# Designing a nanobody against a Paenibacillus Rieske protein

The target is a Rieske domain-containing protein from Paenibacillus.

Target sequence: MSNQLPEANGFRIIGKVEDFTSFPASVTIDRDPYFIIQTACQEDAPQEYKLVSAICPHAGGVVRPWENELICPLHYWSFDPATGQSTNVPGEQLDCQPIQISDGQFIISAS

Starting nanobody, numbered sequentially along the chain: QVQLQESGGGLVQAGGSLRLSCAASGNSISDYPIGWYRQAPGKEREFVAAIGIDGYTLYADSVKGRFTISRDNAKNTVYLQMNSLKPEDTAVYYCANRDGGYWGQGTQVTVSS

A model of the two together, with the target as the first chain:
């Protein structure tokens, strides 16, 4: 099953920012699950976003949003939905990569 | 109807021990992970310990070395053995099947100095 994300000039387009109305937002890239998360937001500061993997770094379970946490159903490793850092295993986090906004669209590097 | 039932809480002096039980009814406790969480007055619920279906155990740093989680499939029960208790362990303790969305009703643990 193929990935259908469009590409433009070395970037892949995830979708229009305005179409994402709640966060963490589930997205699939190359058949792998991710979340777009909103990082901490100050009232007067621009909103920042990150793309985090939904794959738990411990045993590869698929993390789910649950009661204001991201939780792996295999062993209950949990992660902060605003940072991707584990809330119950110090020093661990979901794999995180930059996400950019261009022309009102979330984009990521094509590589 | 409550699917998980905690028991074993009580009042204990600092340095003492308690064993909490989380008994399942209507399904097998071996089919899902079980977590223990606690909530003290005025604080958010926090993770204490979990046991996976494969027997993996995870502990919050604050209880590591003092608490032990275990499962007895024949009794359909998960236990939390709490040793070397401190006043900061005072809380209502809950067991949970987070995947199924089931929480117990809670059992009070009070540790006096």
């Amino acid at each position: 099953m193929s990935n259908q994300l469009p590409e433009a000039n070395g970037f892949r387009i995830i979708g229009k920012v305005e179409d994402f109305t709640s966060f963490p937002a589930s997205v699939t890239i190359d058949r792998d699950p991710y979340f777009i998360i909103q990082t901490a937001c100050q009232e007067d500061a621009p909103q920042e976003y990150k793309l985090v993997s939904a794959i738990c770094p411990h045993a590869g379970g698929v993390v789910r949003p649950w009661e204001n946490e991201l939780i792996c159903p295999l062993h209950y490793w949990s992660f902060d939905p605003a940072t991707g850092q584990s809330t119950n295993v110090p020093g661990e986090q979901l794999d995180c990569q930059p996400i950019q906004i261009s022309d009102g669209q979330f984009i990521i590097s094509a590589s | 109807q409550v699917q998980l039932q905690e028991s074993g809480g009580g009042l204990v002096q600092a340095g003492g021990s308690l064993r909490l039980s989380c008994a399942a009814s209507g399904n097998s406790i071996s089919d899902y992970p079980i977590g223990w969480y606690r909530q003290a007055p005025g604080k958010e619920r926090e993770f204490v310990a979990a046991i996976g279906i494969d027997g993996y155990t995870l502990y919050a740093d604050s209880v590591k070395g003092r608490f032990t989680i275990s499962r007895d499939n024949a009794k359909n029960t998960v236990y939390l053995q709490m040793n070397s208790l401190k006043p900061e362990d005072t809380a209502v303790y809950y067991c949970a099947n987070r995947d199924g969305g089931y929480w117990g009703q809670g059992t009070q643990v009070t540790v006096s100095s």

All structures and effects on binding described here are computed predictions, and none was measured in a laboratory.

## CDR1, CDR2 and the surface around target Tyr76

What happens with p.Pro33Leu + p.Tyr56Gln? In the binder's CDR1, Pro33 rests against target Tyr76 and makes a backbone hydrogen bond to it. In CDR2, Tyr56 lies against target His58 and His75 and hydrogen-bonds to Trp77. The variant ranks far worse than the starting design. No reliable binding arrangement emerges, and either added bulk at 33 or the missing ring at 56 could be responsible.

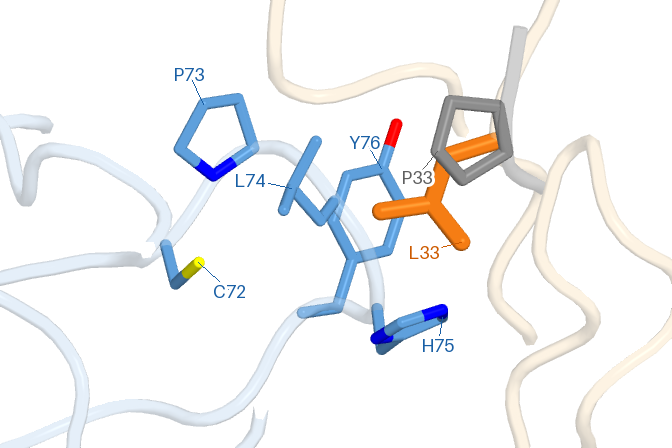
Substitution p.Pro33Leu is overlaid on the earlier pose near target Pro73 to Tyr76, with the old side chain gray, the new one orange and target residues blue. Only one of the repeated predictions is pictured each time, with dashes for its possible hydrogen bonds; only those that persist from model to model count as bonds in the text.

How does p.Gly35Ala + p.Tyr59Phe fare, when binder Gly35 only grazes target Tyr76 and binder Tyr59 has no lasting contact? The pair is expected to hurt. Ala35 now presses on Tyr76 and contacts appear elsewhere, but binder Pro33 loses its hydrogen bond to that tyrosine and binder Arg98 stops packing against it. The added methyl group may shift how Tyr76 is held.

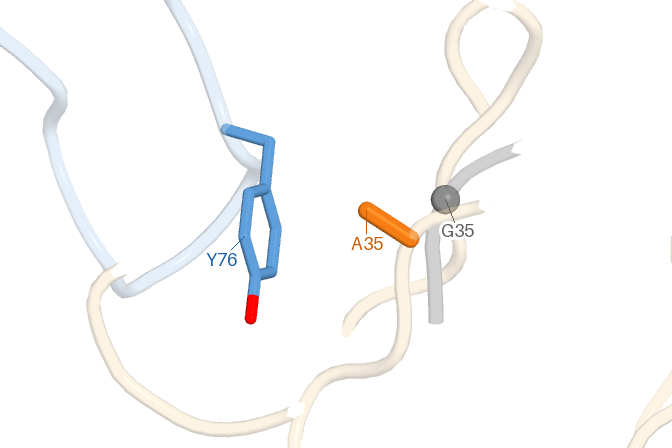
Substitution p.Gly35Ala is shown beside target Tyr76.

What about p.Gly52Phe + p.Arg98Glu? Binder Gly52, in CDR2, brushes target Leu74 and His75. Arg98, in CDR3, lies against target Trp66, Ile71 and Tyr76, with a salt bridge to Glu69 and a backbone hydrogen bond to Tyr76. The predicted effect is strongly negative, and the binder cannot be placed with confidence. The ring may crowd the target loop, or the glutamate may repel Glu69.

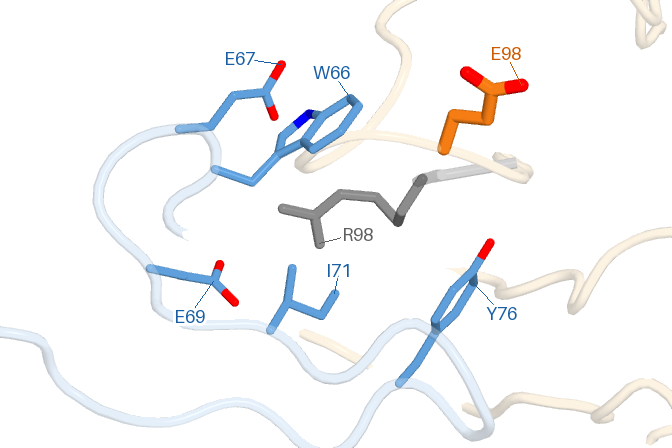
Substitution p.Arg98Glu is overlaid on the earlier pose near target Trp66, Glu69, Ile71 and Tyr76.

What if p.Pro33Gly alone removes the proline ring that meets target Tyr76? This is predicted to be very damaging, with no dependable complex. Glycine probably leaves too little to support the tyrosine, and it may also loosen CDR1.

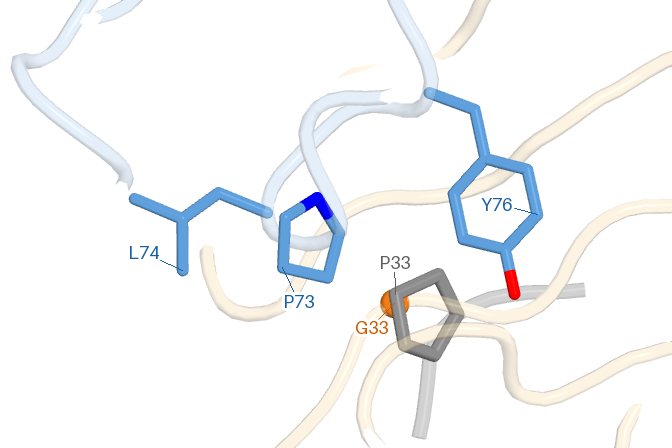
Substitution p.Pro33Gly appears with target Pro73, Leu74 and Tyr76.

How do charges fare when p.Pro33Asp + p.Tyr56Asp replaces the binder's rings against target Tyr76 and the two target histidines? The variant ranks far worse, and its position on the target is uncertain. Burying carboxylates is generally costly, which may matter at either site.

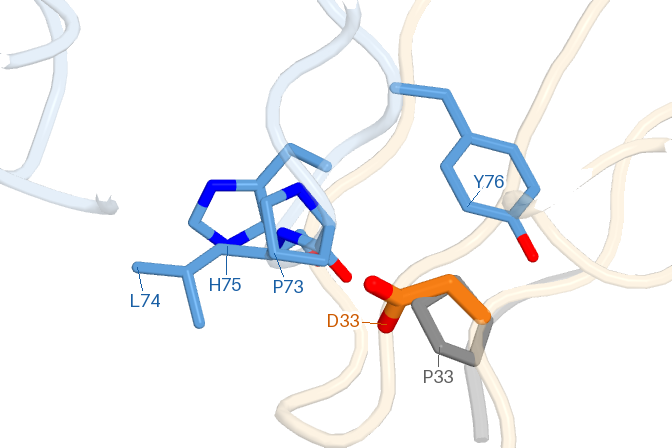
Substitution p.Pro33Asp is overlaid on the earlier pose near target Pro73 to Tyr76.

And if p.Pro33Phe offers target Tyr76 an aromatic neighbor in place of the proline? It is expected to hurt badly, and no convincing fit is found. Taken with the glycine result, this suggests a space suited to a small side chain.

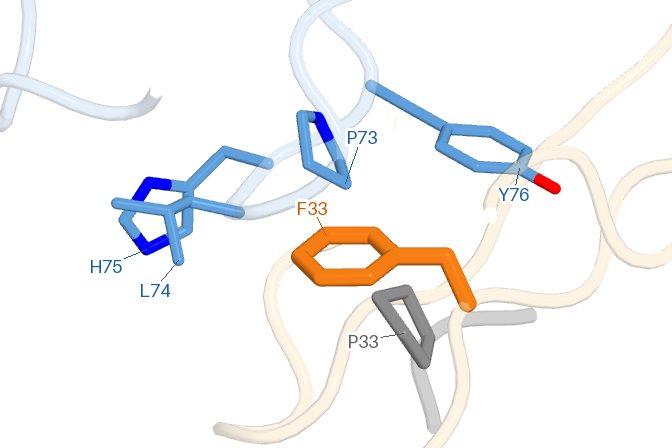
Substitution p.Pro33Phe is shown with target Pro73, Leu74, His75 and Tyr76.

## CDR3 and the target's strands

Binder Asn97, in CDR3, makes only glancing contact with target Tyr76, so what does p.Asn97Trp do? It ranks worse than the starting sequence, which is still the best design so far. The tryptophan touches Tyr76 just as lightly, so the contacts do not explain the drop.

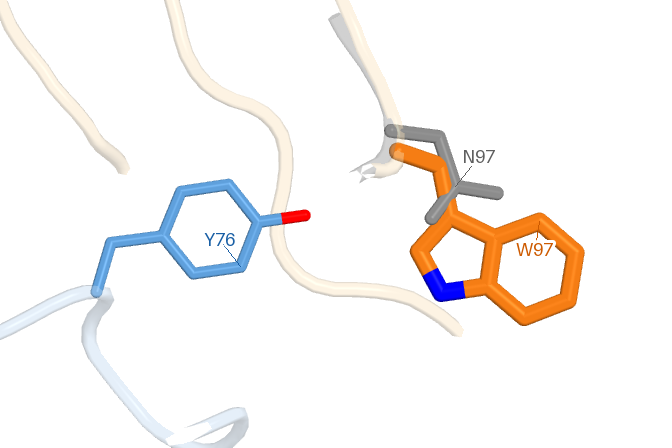
Substitution p.Asn97Trp appears next to target Tyr76.

What follows when p.Arg98Tyr replaces the arginine that pairs with target Glu69 and covers Trp66, Ile71 and Tyr76? The substitution is predicted to be tolerated, ranking about the same, and is not carried forward. Tyr98 settles against target Arg64, Ile71 and Pro73. Binder Tyr37 takes up contact with target Tyr76, while binder Pro33 loses its hydrogen bond there. The new packing may offset the lost interactions.

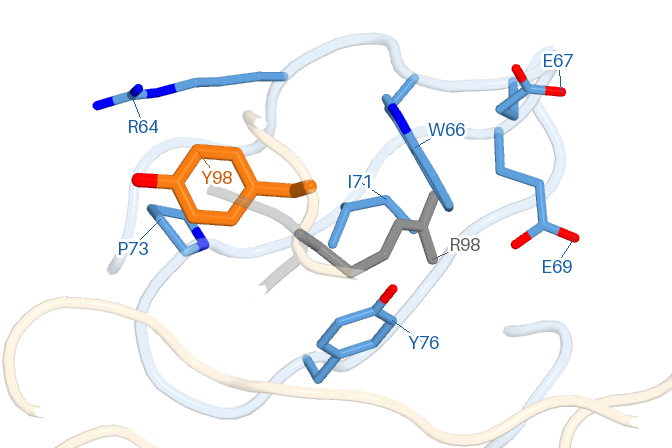
Substitution p.Arg98Tyr is shown among target Arg64, Trp66, Glu69, Ile71, Pro73 and Tyr76.

Where does p.Gly52Ile + p.Asn97Phe lead, enlarging one binder residue that skims target Leu74 and His75 and another that skims Tyr76? Its predicted effect is strongly negative, leaving no trustworthy pose. Both variants that enlarge Gly52 do badly, so space there may be tight, though each carries a second substitution.

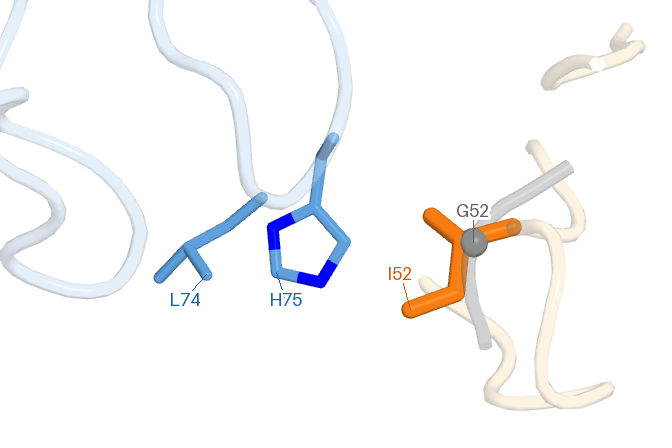
Substitution p.Gly52Ile appears beside target Leu74 and His75.

How about p.Asn97Leu, a nonpolar side chain close in size to the asparagine at the edge of target Tyr76? This is expected to hurt. Leucine hardly reaches Tyr76, although binder Tyr37 and Ala96 gain contacts with it. Since tryptophan also ranks worse, asparagine's polarity may be useful here.

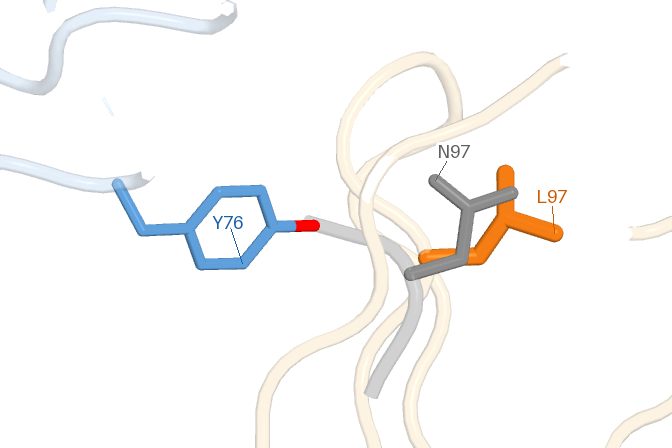
Substitution p.Asn97Leu is shown with target Tyr76.

What does p.Arg98Ile do, putting a branched hydrocarbon where arginine spans target Trp66, Ile71 and Tyr76 and pairs with Glu69? It ranks better and becomes the best design so far. Ile98 gives up the salt bridge but keeps the packing and the backbone hydrogen bond to Tyr76, which also gains contacts from binder Tyr37 and Ala96. This largely nonpolar patch seems to reward a compact hydrophobic fit more than a charge pair.

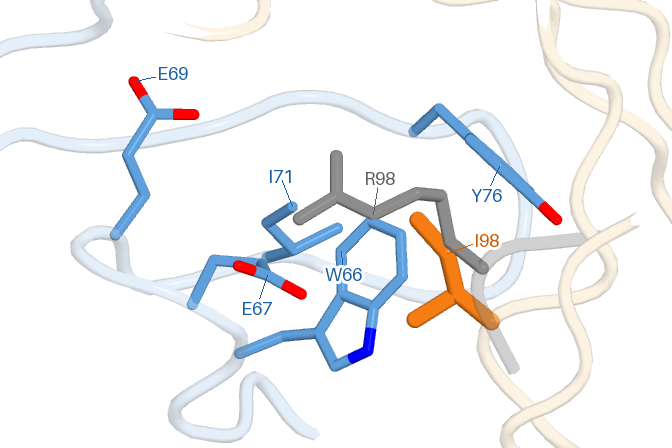
Substitution p.Arg98Ile appears among target Trp66, Glu69, Ile71 and Tyr76.

## The binder loops along target Pro73 to Trp77

With Ile98 in place, what comes of p.Ile34Phe + p.Tyr56Trp? Binder Ile34, in CDR1, scarcely meets target Tyr76, while binder Tyr56 engages target His58, His75 and Trp77. The pair is predicted to be very damaging, and no clear binding mode remains. Tryptophan may fit poorly against the histidines, or phenylalanine may distort CDR1.

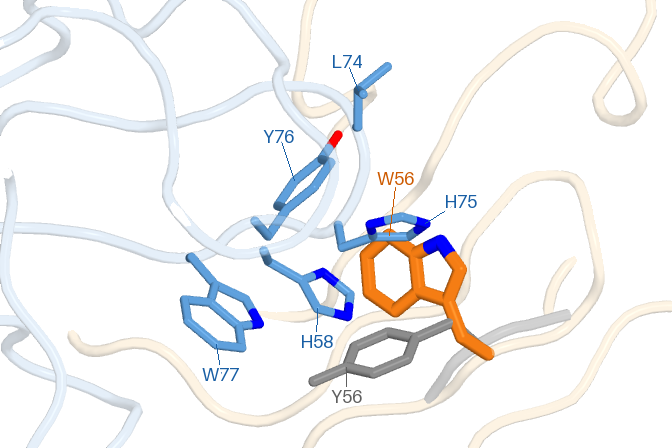
Substitution p.Tyr56Trp is overlaid on the earlier pose near target His58, His75 and Trp77.

What would you expect of p.Pro33Ser + p.Gly101Pro? Binder Pro33 now lies against target Leu74 and Tyr76, keeping its backbone hydrogen bond, and Gly101 in CDR3 has no persistent contact. The predicted effect is positive, and both substitutions join Ile98 in the best design so far.

Ser33 retains the packing and backbone bond with Tyr76 and adds hydrogen bonds to the backbone of target Pro73 and Leu74. Binder Ile98 reaches target Arg64, while the contacts that binder Tyr37 and Ala96 had gained disappear. A small hydroxyl-bearing residue plausibly suits this exposed stretch of backbone. Pro101 makes no stable contact but could stiffen CDR3, so the credit cannot be assigned to either substitution alone.

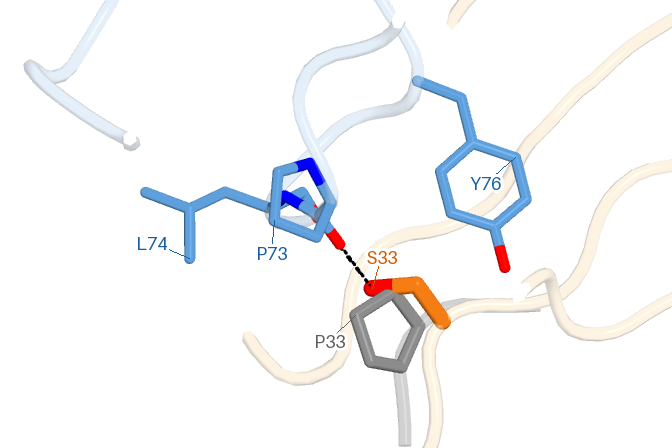
Substitution p.Pro33Ser is shown with target Pro73, Leu74 and Tyr76.

How does p.Ser33Met + p.Ile98Leu compare, replacing that hydrogen-bonding serine and the isoleucine lying across target Arg64, Trp66, Ile71, Pro73 and Tyr76? It ranks far worse, without a credible pose. Methionine lacks the hydroxyl and is probably too long, though leucine's different branching may contribute.

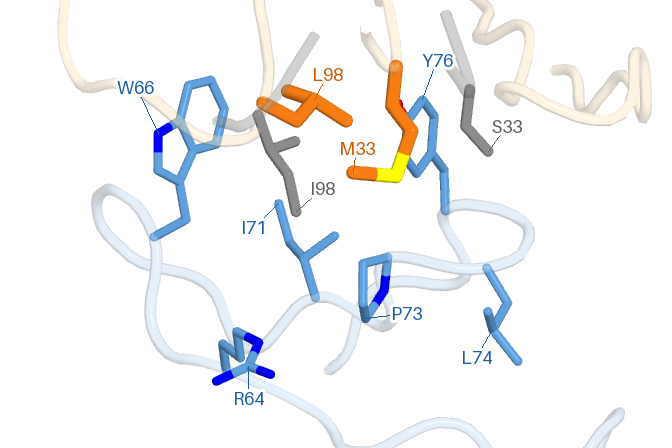
Substitutions p.Ser33Met + p.Ile98Leu appear with target Arg64, Trp66, Ile71, Pro73, Leu74 and Tyr76.

What does p.Tyr59Phe do on its own, now that this CDR2 tyrosine lightly touches target Asn88? The ranking is essentially unchanged, and the substitution is not kept. Phenylalanine makes the same faint contact, so the hydroxyl appears to matter little. This points toward Ala35 as the trouble in the earlier pair, although the background differs.

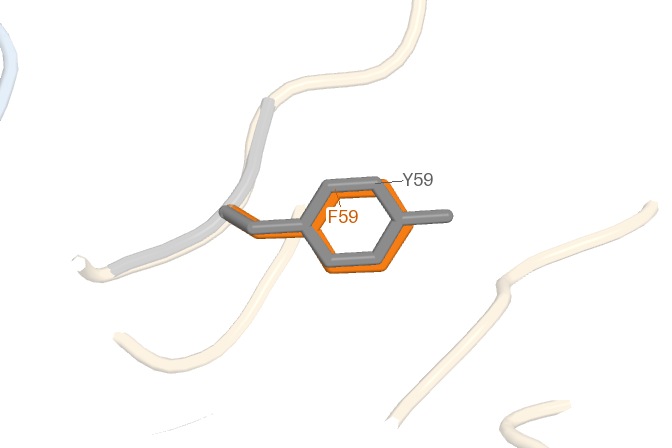
Substitution p.Tyr59Phe is shown with no target residue near enough to draw.

What about p.Tyr56Leu + p.Asp99Asn, which alters both the binder's ring at target His58, His75 and Trp77 and its CDR3 salt bridge to target Arg64? The pair is expected to hurt greatly, and the complex is left unresolved. Leucine cannot make the tyrosine's side-chain hydrogen bond and asparagine has no charge, so either loss could explain it.

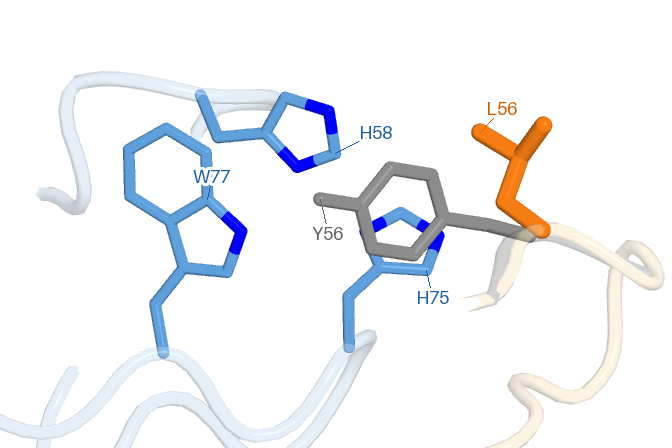
Substitution p.Tyr56Leu is overlaid on the earlier pose near target His58, His75 and Trp77.

How does CDR1 take p.Ser33Phe + p.Ile34Thr, given that the serine bonds to target Pro73, Leu74 and Tyr76 and the isoleucine only grazes Tyr76? The predicted effect is strongly negative, with no secure placement. Crowding at 33 is a likely cause, since phenylalanine alone does badly there, but Thr34 may add to it.

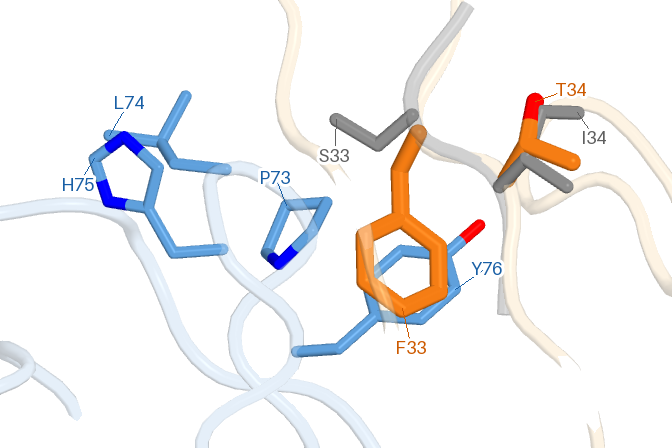
Substitutions p.Ser33Phe + p.Ile34Thr are overlaid on the earlier pose near target Pro73 to Tyr76.

What if p.Tyr56Phe takes just the hydroxyl from the tyrosine that rests on target His58 and His75 and bonds to Trp77? This is predicted to be very damaging, and the binder no longer docks convincingly. Because the ring remains, the hydroxyl's bond to Trp77 is probably important, which agrees with the poor ranking of every other variant lacking Tyr56.

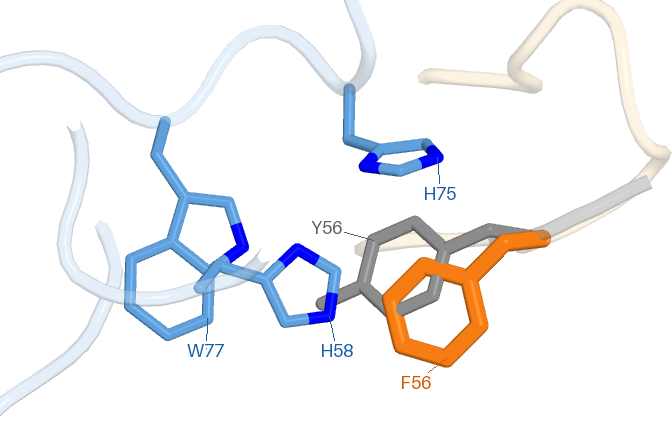
Substitution p.Tyr56Phe is overlaid on the earlier pose near target His58, His75 and Trp77.

## The whole interface

The best design overall carries p.Pro33Ser + p.Arg98Ile + p.Gly101Pro. It ranks better than the start and has a confidently predicted interface.

Final sequence: QVQLQESGGGLVQAGGSLRLSCAASGNSISDYSIGWYRQAPGKEREFVAAIGIDGYTLYADSVKGRFTISRDNAKNTVYLQMNSLKPEDTAVYYCANIDGPYWGQGTQVTVSS

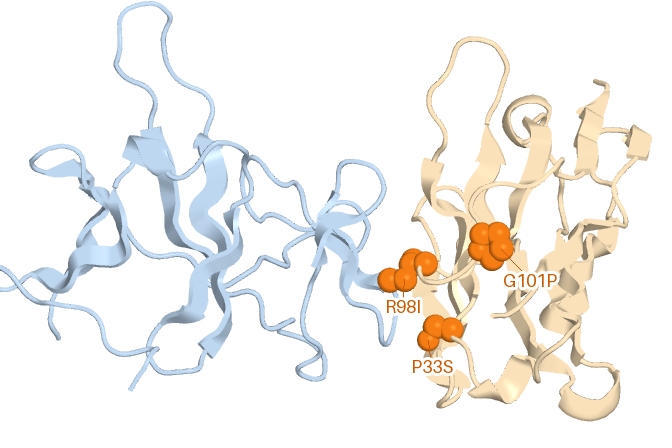
The final complex shows the target in pale blue, the binder in pale orange and the side chains that differ from the start as orange spheres.

So what does this target want from a binder? The predictions favor surrounding target Tyr76, which receives packing from binder Ser33, Ala50 and Ile98 and hydrogen bonds from Ser33, Asn97 and Ile98. They favor a small side chain at 33, with serine doing best in the company of Pro101. At 98 they favor isoleucine across target Trp66 and Ile71, with no need for a salt bridge to Glu69. At 56 they favor tyrosine, hydroxyl included.

The modelled interface also uses binder Asp54 at target His75 and binder Asp99 at target Arg64. Around these, binder Tyr37, Phe47, Leu58 and Trp103 cover target Trp66, Glu67, Trp77, Asn88 and Val89, though no variant tests any of these binder residues singly.

The predictions argue against glycine or a bulky residue at 33, replacing Tyr56, and hydrophobic side chains at 97. Less certainly, because the evidence comes from paired substitutions, they also favor keeping glycine at 35 and 52.